# Shaping a nanobody against a staphylococcal DUF1508 protein

Our target is a DUF1508 domain-containing protein from Staphylococcus: MYARASIEKSFYILNHGKEYKIDLINADDSKDLDYDYYAVAYRDGVNKSVGADSVREAESKANEAVDLVMDALNEK

Our starting binder is this nanobody: EVQLAESGGGLVEPGGSLRLSCAASGRTFSNLDMGWGRQAPGKQRELVATILPFGLTFYVDSVKGRFTISRDNAKNTVYLQMNSLKPEDTAVYYCNAQDLTYSRGSPDSWGQGTQVTVSS

This is the structural model for those sequences.
Amino acid sequence: MYARASIEKSFYILNHGKEYKIDLINADDSKDLDYDYYAVAYRDGVNKSVGADSVREAESKANEAVDLVMDALNEK
Amino acid sequence: EVQLAESGGGLVEPGGSLRLSCAASGRTFSNLDMGWGRQAPGKQRELVATILPFGLTFYVDSVKGRFTISRDNAKNTVYLQMNSLKPEDTAVYYCNAQDLTYSRGSPDSWGQGTQVTVSS
Repeated sequence: MYARASIEKSFYILNHGKEYKIDLINADDSKDLDYDYYAVAYRDGVNKSVGADSVREAESKANEAVDLVMDALNEK
Repeated sequence: EVQLAESGGGLVEPGGSLRLSCAASGRTFSNLDMGWGRQAPGKQRELVATILPFGLTFYVDSVKGRFTISRDNAKNTVYLQMNSLKPEDTAVYYCNAQDLTYSRGSPDSWGQGTQVTVSS
């Protein structure tokens, strides 16, 4: 049986003139994951996720996910 | 630590298809954000497709509609179905994994690579 999740909220963060899409994921139905929620950031085909225990906490971690995408794109 | 083994590369004509496979071991597969990157000669490696444990997928624009990433959790395997291949898709393709059990993300793990060559 495959894990199931839903998008609770989506929005954009502007950082240094670049736009990052944020999906706040409810992964509560996913048995094997350590977190019930994730903030997923992406830009230019790169995505990074940060785990959280609530949708509110996931939203507060959106900038951390953006930082991980920036690192993966080698931007400062 | 995650160990990744790619297979399925080869030589194919333009317009052709290939299916890449990547077997993962060393960590619980269902916690892994899996992906594929590629590196063409003289260029930097770029991620081209990603699939999260719960099925959300991401693609770069240059492969959308042609490439499909999928996973089989029972086999600890991620696939990249590559259709309508073009000479510009020629590259070494690398499997990628990130462990979602870390609250701040984990370091990327990369495989050894499999060569894909699209030439007439």

Let's look at the site, numbering each chain sequentially rather than by an antibody scheme. The target's strands present a hydrophobic surface that includes Ile25, Tyr38, Val40 and Tyr42, with polar Asn47 and Lys48 alongside. The binder's CDR2 covers much of that surface, CDR1 meets the acidic target loop around Asp32, and CDR3 reaches across to a helix.

Every structure and outcome here is computed, and none is measured. Each step changes the parent sequence, meaning the best design so far.

## 1. Phe54Ser/Asp108Glu

In silico, the Phe54Ser/Asp108Glu variant's affinity declines relative to the parent sequence. Binder Phe54 rests against target Ala5, Ile25, Ala27 and Leu33, while binder Asp108 forms a salt bridge with target Lys48. The variant cannot be placed reliably. Glutamate keeps the charge, so the missing ring is the likelier cause, though the changes aren't tested separately.

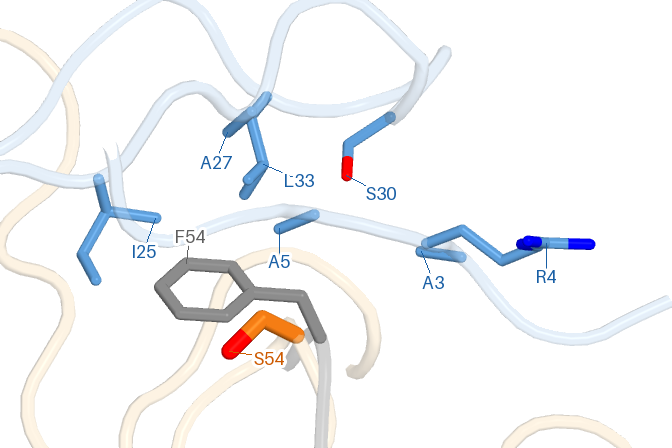
Phe54Ser is overlaid on the parent pose near target Ala5, Ile25 and Leu33, with the old side chain gray, the new one orange and target residues blue. Throughout, dashed lines are the polar contacts of just the one model drawn; the text counts only contacts that most of the models share.

## 2. Ser30Val/Phe54Leu

Versus the parent sequence, Ser30Val/Phe54Leu is predicted to bind worse. Valine lacks the hydroxyl of binder Ser30, which hydrogen-bonds to target Asp32, and leucine offers less flat surface than phenylalanine. Either loss could matter, and no dependable pose emerges to tell us which.

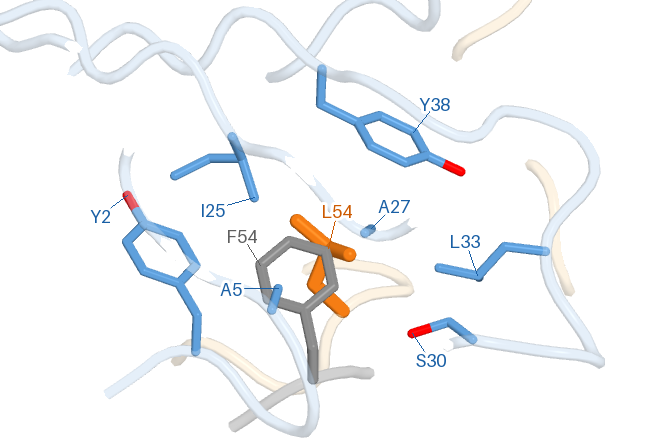
Phe54Leu is shown with target Ala5, Ile25, Leu33 and Tyr38.

## 3. Leu100Tyr

Leu100Tyr is worth a look, because it impairs predicted binding. Binder Leu100 lies against target Tyr38 and hydrogen-bonds to it through the backbone. Tyrosine could make that same bond, so its larger, stiffer side chain may be the trouble, although the variant's placement is uncertain.

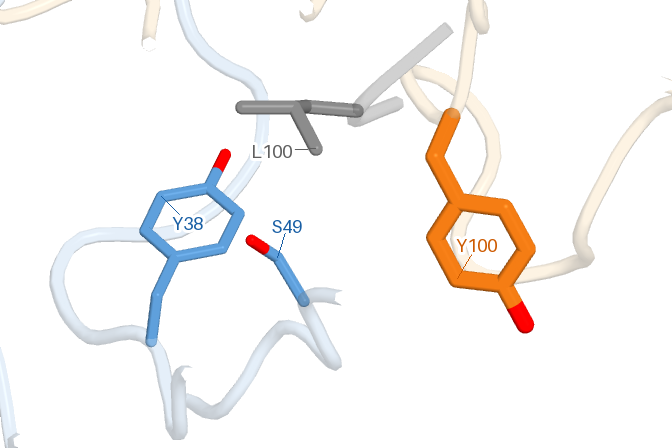
Leu100Tyr is overlaid on the parent pose beside target Tyr38 and Ser49.

## 4. Leu56Met

With Leu56Met, the binder is expected to bind the target far more readily. Leucine only grazes target Asp23 and Ile25, whereas methionine settles against both and reaches Ile7 and Val40. Its longer, unbranched chain plausibly fits hydrophobic surface that leucine misses.

The pose also shifts. Binder Ile51 and Arg71 now meet target Tyr2, and binder Pro53 gains a backbone hydrogen bond with target Ala3. In exchange, binder Ser30 loses its bond to target Asp32, and binder Phe54 and Ser103 leave target Ala27 and Tyr35, respectively. We carry Met56 forward.

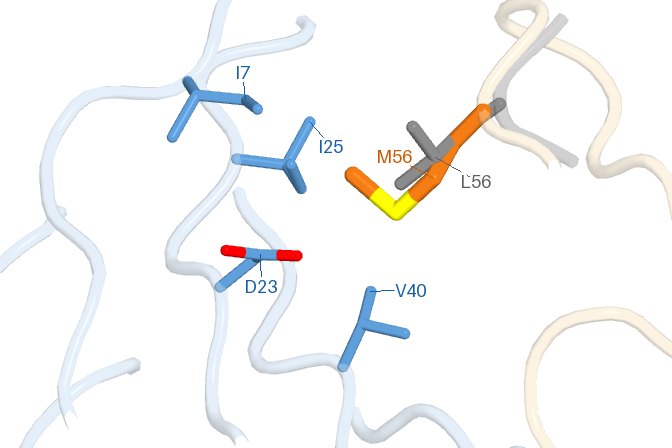
Leu56Met is shown among target Ile7, Asp23, Ile25 and Val40.

## 5. Pro53Leu/Gly55Val

After Pro53Leu/Gly55Val, the computed affinity is much lower. In the parent sequence, Pro53 bonds to target Ala3 and leans on Leu33, while Gly55 just brushes target Tyr2. The variant has no convincing pose. Proline restrains a backbone and glycine permits unusual angles, so replacing both may distort the CDR2 turn.

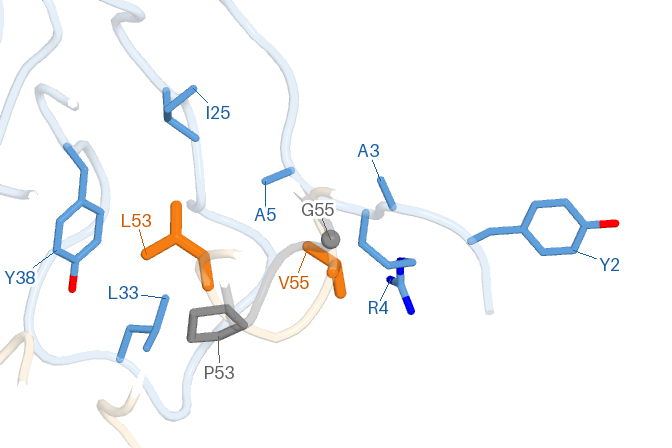
Pro53Leu/Gly55Val is shown near target Tyr2, Ala3 and Leu33.

## 6. Gly55Phe/Met56Gly

In silico, the Gly55Phe/Met56Gly variant's affinity falls sharply. Glycine removes the side chain that reaches target Ile7, Asp23, Ile25 and Val40, and phenylalanine adds bulk near target Tyr2. Lost packing and a crowded turn are both plausible, but we have no trustworthy complex to inspect.

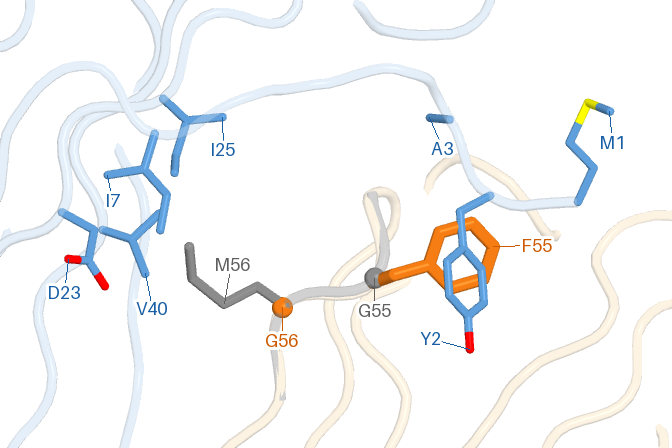
Gly55Phe/Met56Gly is overlaid on the parent pose near target Tyr2, Ile7, Asp23, Ile25 and Val40.

## 7. Tyr102Leu/Arg104Lys

Versus the parent sequence, Tyr102Leu/Arg104Lys is predicted to bind far worse. In CDR3, Tyr102 lies against target Lys48, and Arg104 pairs with Asp71 on the target's helix. The variant's docking is unresolved. Leucine stays hydrophobic and lysine stays positive, which suggests that shape or reach matters at one or both positions.

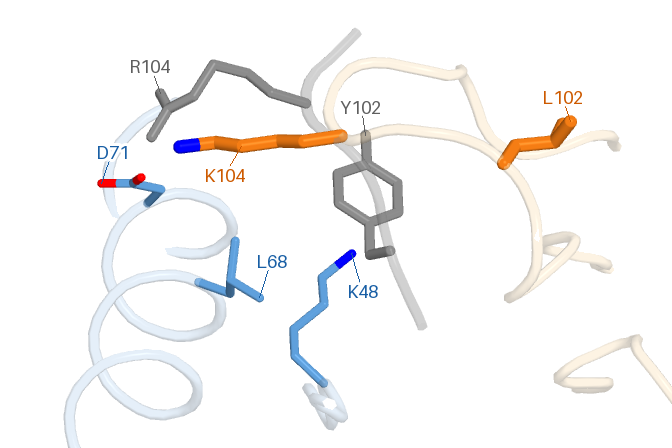
Tyr102Leu/Arg104Lys is overlaid on the parent pose with target Lys48, Leu68 and Asp71.

## 8. Phe58Ile

Phe58Ile deserves attention, because it severely impairs modelled binding. Binder Phe58 spans target Val40, Tyr42 and Asn47, and with isoleucine no reliable arrangement appears. This single change tells us that hydrophobicity alone isn't enough here. A broad ring probably covers those three residues as a short, branched chain cannot.

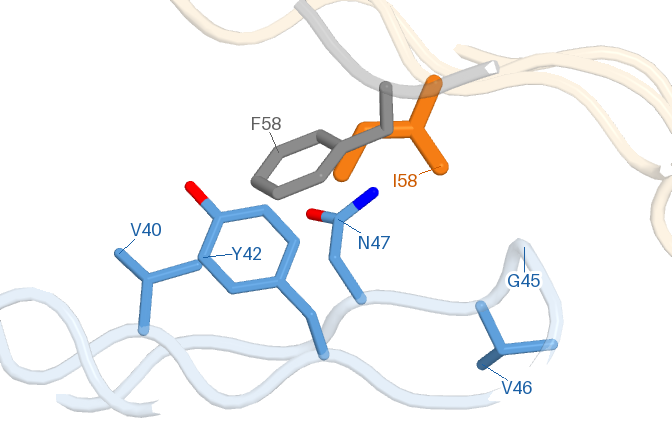
Phe58Ile is shown with target Val40, Tyr42 and Asn47.

## 9. Thr50Ala

With Thr50Ala, the binder is expected to bind much less readily. Binder Thr50 both touches and hydrogen-bonds to target Asn47. Alanine drops a hydroxyl and a methyl group, and the pose becomes uncertain. The target's amide seems to need a close polar partner, though we can't separate bonding from packing.

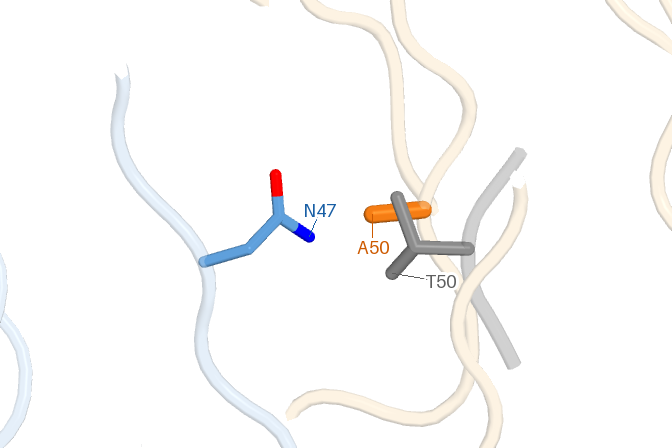
Thr50Ala is shown beside target Asn47.

## 10. Ser30Leu/Leu52Glu

After Ser30Leu/Leu52Glu, the predicted affinity is far lower. Binder Ser30 sits against target Asp32, and binder Leu52 against target Val40. The changes would put a greasy group beside a charge and a charge beside a greasy group. Either mismatch could explain why no credible complex results.

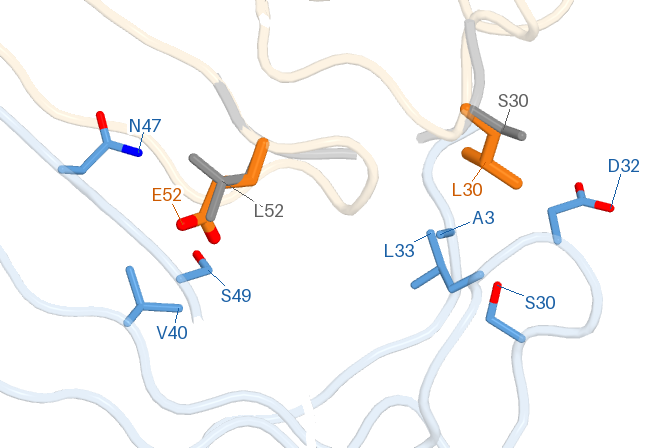
Ser30Leu/Leu52Glu is overlaid on the parent pose near target Asp32, Leu33 and Val40.

## 11. Asp33Thr/Phe58Asp

In silico, the Asp33Thr/Phe58Asp variant's affinity drops steeply. Binder Asp33 only skims target Asn47, whereas binder Phe58 covers target Val40, Tyr42 and Asn47. We can't place the variant with confidence, but losing the ring is a reasonable suspect, given step 8.

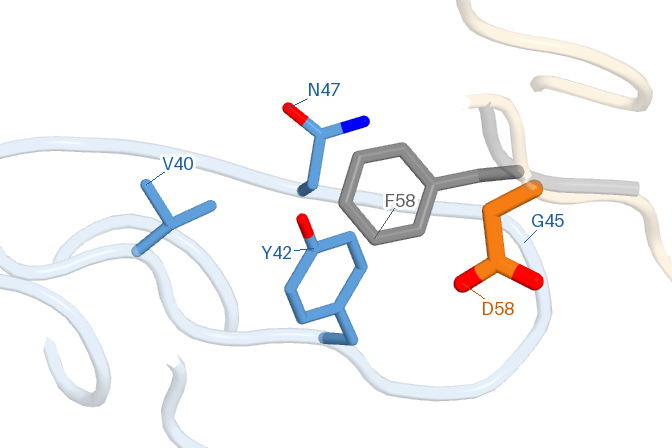
Phe58Asp is shown with target Val40, Tyr42 and Asn47.

## 12. Asp99Arg/Thr101Val

Versus the parent sequence, Asp99Arg/Thr101Val is predicted to bind better. Binder position 99 has no consistent target contact before or after, and Val101 touches target Tyr35, Tyr38 and Val50 just as threonine does. Elsewhere, binder Phe54 picks up target Val40.

So the contacts explain little. Valine may suit its largely nonpolar neighbours, or arginine may complement an acidic target. We carry both changes forward.

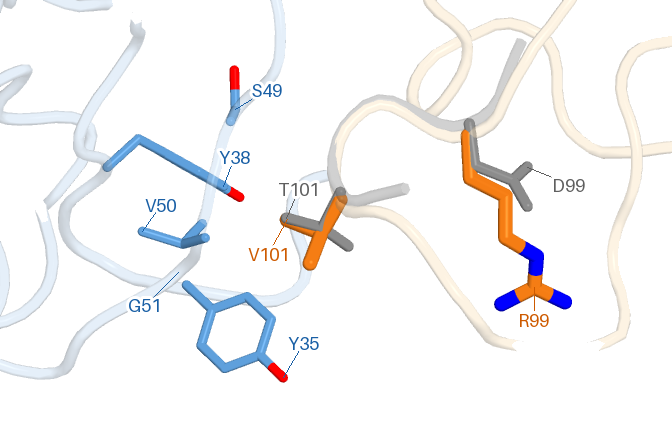
Asp99Arg/Thr101Val is shown with target Tyr35, Tyr38 and Val50.

## 13. Gly55Met/Val101Ile

Gly55Met/Val101Ile is worth a look, because it greatly weakens predicted binding. Binder Met55, like glycine, hardly reaches target Tyr2, and binder Ile101 keeps valine's contacts while adding target Ser49.

The losses come elsewhere: binder Asn31 lets go of target Asp32 and Leu33, and binder Ile51 leaves target Tyr2. Extra bulk at either position may nudge neighbouring residues out of place.

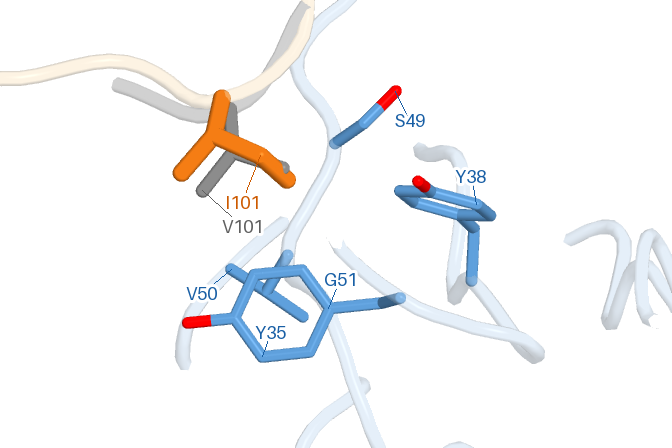
Val101Ile is shown among target Tyr35, Tyr38, Ser49 and Val50.

## 14. Val101Gly/Ser103Gly

With Val101Gly/Ser103Gly, the binder is expected to bind more readily. Binder position 101 trades valine's packing for backbone hydrogen bonds to target Ser49 and Gly51. Position 103, previously without a stable contact, now bonds backbone to backbone with target Ser49. The glycines apparently let CDR3 lie close along the target's strand.

Binder Asn31 and Tyr102 also gain hydrogen bonds to target Asp34, and binder Leu100 meets target Leu33. Meanwhile, binder Asn31 leaves target Asp32 and Leu33, and a bond from binder Asp33 to target Asn47 is lost. We carry both glycines forward.

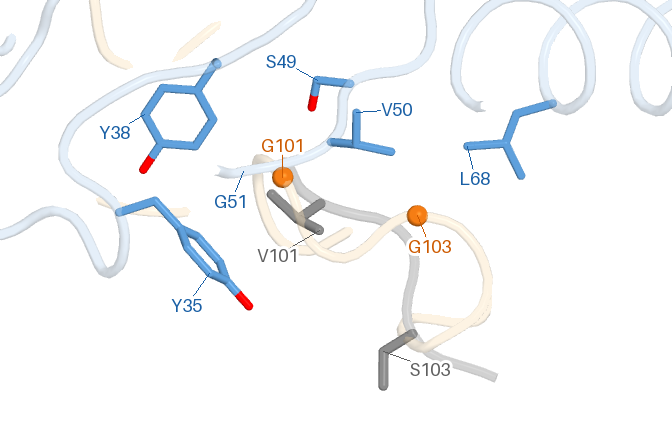
Val101Gly/Ser103Gly is shown with target Tyr35, Ser49, Val50 and Gly51.

## 15. Pro53Val

After Pro53Val, the computed affinity is lower. Valine keeps the backbone bond to target Ala3 but loses proline's contact with target Leu33. Binder Asn31, Met56 and Phe58 also lose contacts with target Asp34, Asp23 and Val40, respectively. New contacts with target Asp32, Val46 and Ala27 don't appear to compensate. Proline may help by holding CDR2 in shape.

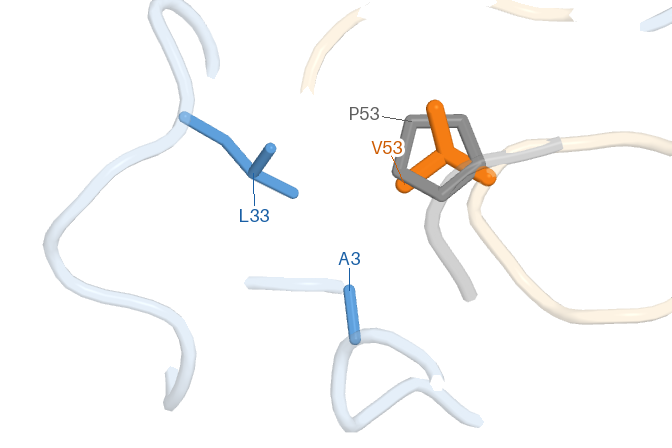
Pro53Val is shown beside target Ala3 and Leu33.

## 16. Phe54Glu/Gly55Arg

In silico, the Phe54Glu/Gly55Arg variant's affinity declines drastically. In the parent sequence, Phe54 nestles among target Ala3, Ala5, Ile25 and Tyr38, with Gly55 at the fringe of target Tyr2. No clear binding mode survives. Burying glutamate there would probably be costly, and arginine may strain the turn.

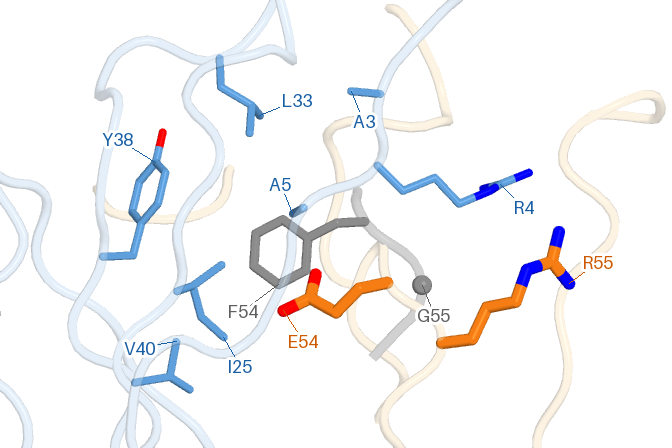
Phe54Glu/Gly55Arg is shown near target Ala3, Ala5, Ile25 and Tyr38.

## 17. Ser30Arg/Gly101Ser

Versus the parent sequence, Ser30Arg/Gly101Ser is predicted to bind far worse. Binder Arg30 turns a glancing contact with target Asp32 into a salt bridge, and binder Ser101 touches target Tyr35 while still bonding to the backbone of Gly51.

However, binder positions 101 and 103 both lose their bonds to target Ser49, and binder Tyr102 releases target Asp34. Even a small side chain at 101 may disturb this close-lying form of CDR3, though Arg30 could share the blame.

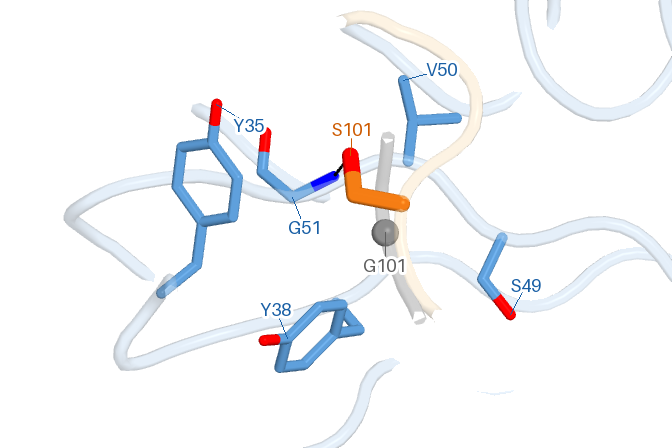
Gly101Ser is shown with target Tyr35, Ser49 and Gly51.

## What this target wants from a binder

The best design comes from step 14 and is predicted to bind far better than the start. It carries Leu56Met/Asp99Arg/Thr101Gly/Ser103Gly: EVQLAESGGGLVEPGGSLRLSCAASGRTFSNLDMGWGRQAPGKQRELVATILPFGMTFYVDSVKGRFTISRDNAKNTVYLQMNSLKPEDTAVYYCNAQRLGYGRGSPDSWGQGTQVTVSS

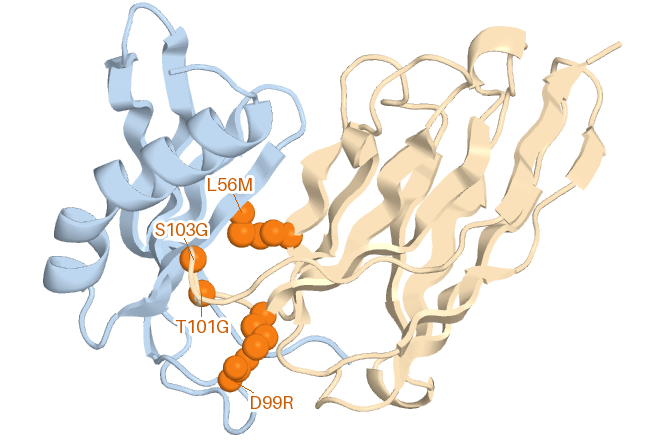
The whole final complex is shown with the target pale blue, the binder pale orange and the side chains that differ from the start as orange spheres.

The predictions favor a CDR2 that fits the target's hydrophobic strands closely. On the binder, that means a long, flexible methionine at 56, an aromatic ring at 58, proline at 53, and threonine at 50 facing target Asn47. Single changes support each of those. Paired changes suggest, less firmly, keeping Leu52 nonpolar, Phe54 aromatic and Gly55 small.

In CDR3, they favor glycines together at 101 and 103, bonding through the backbone to target Ser49 and Gly51, and leucine over tyrosine at 100. Polar partners meet the target's acids: in the final model, binder Asn31, Arg99 and Tyr102 engage target Asp34, and binder Arg104 pairs with target Asp71.

The designs they disfavor put charge on the hydrophobic surface, remove its aromatic partners, or add bulk to the CDR2 turn or the close-lying CDR3 backbone.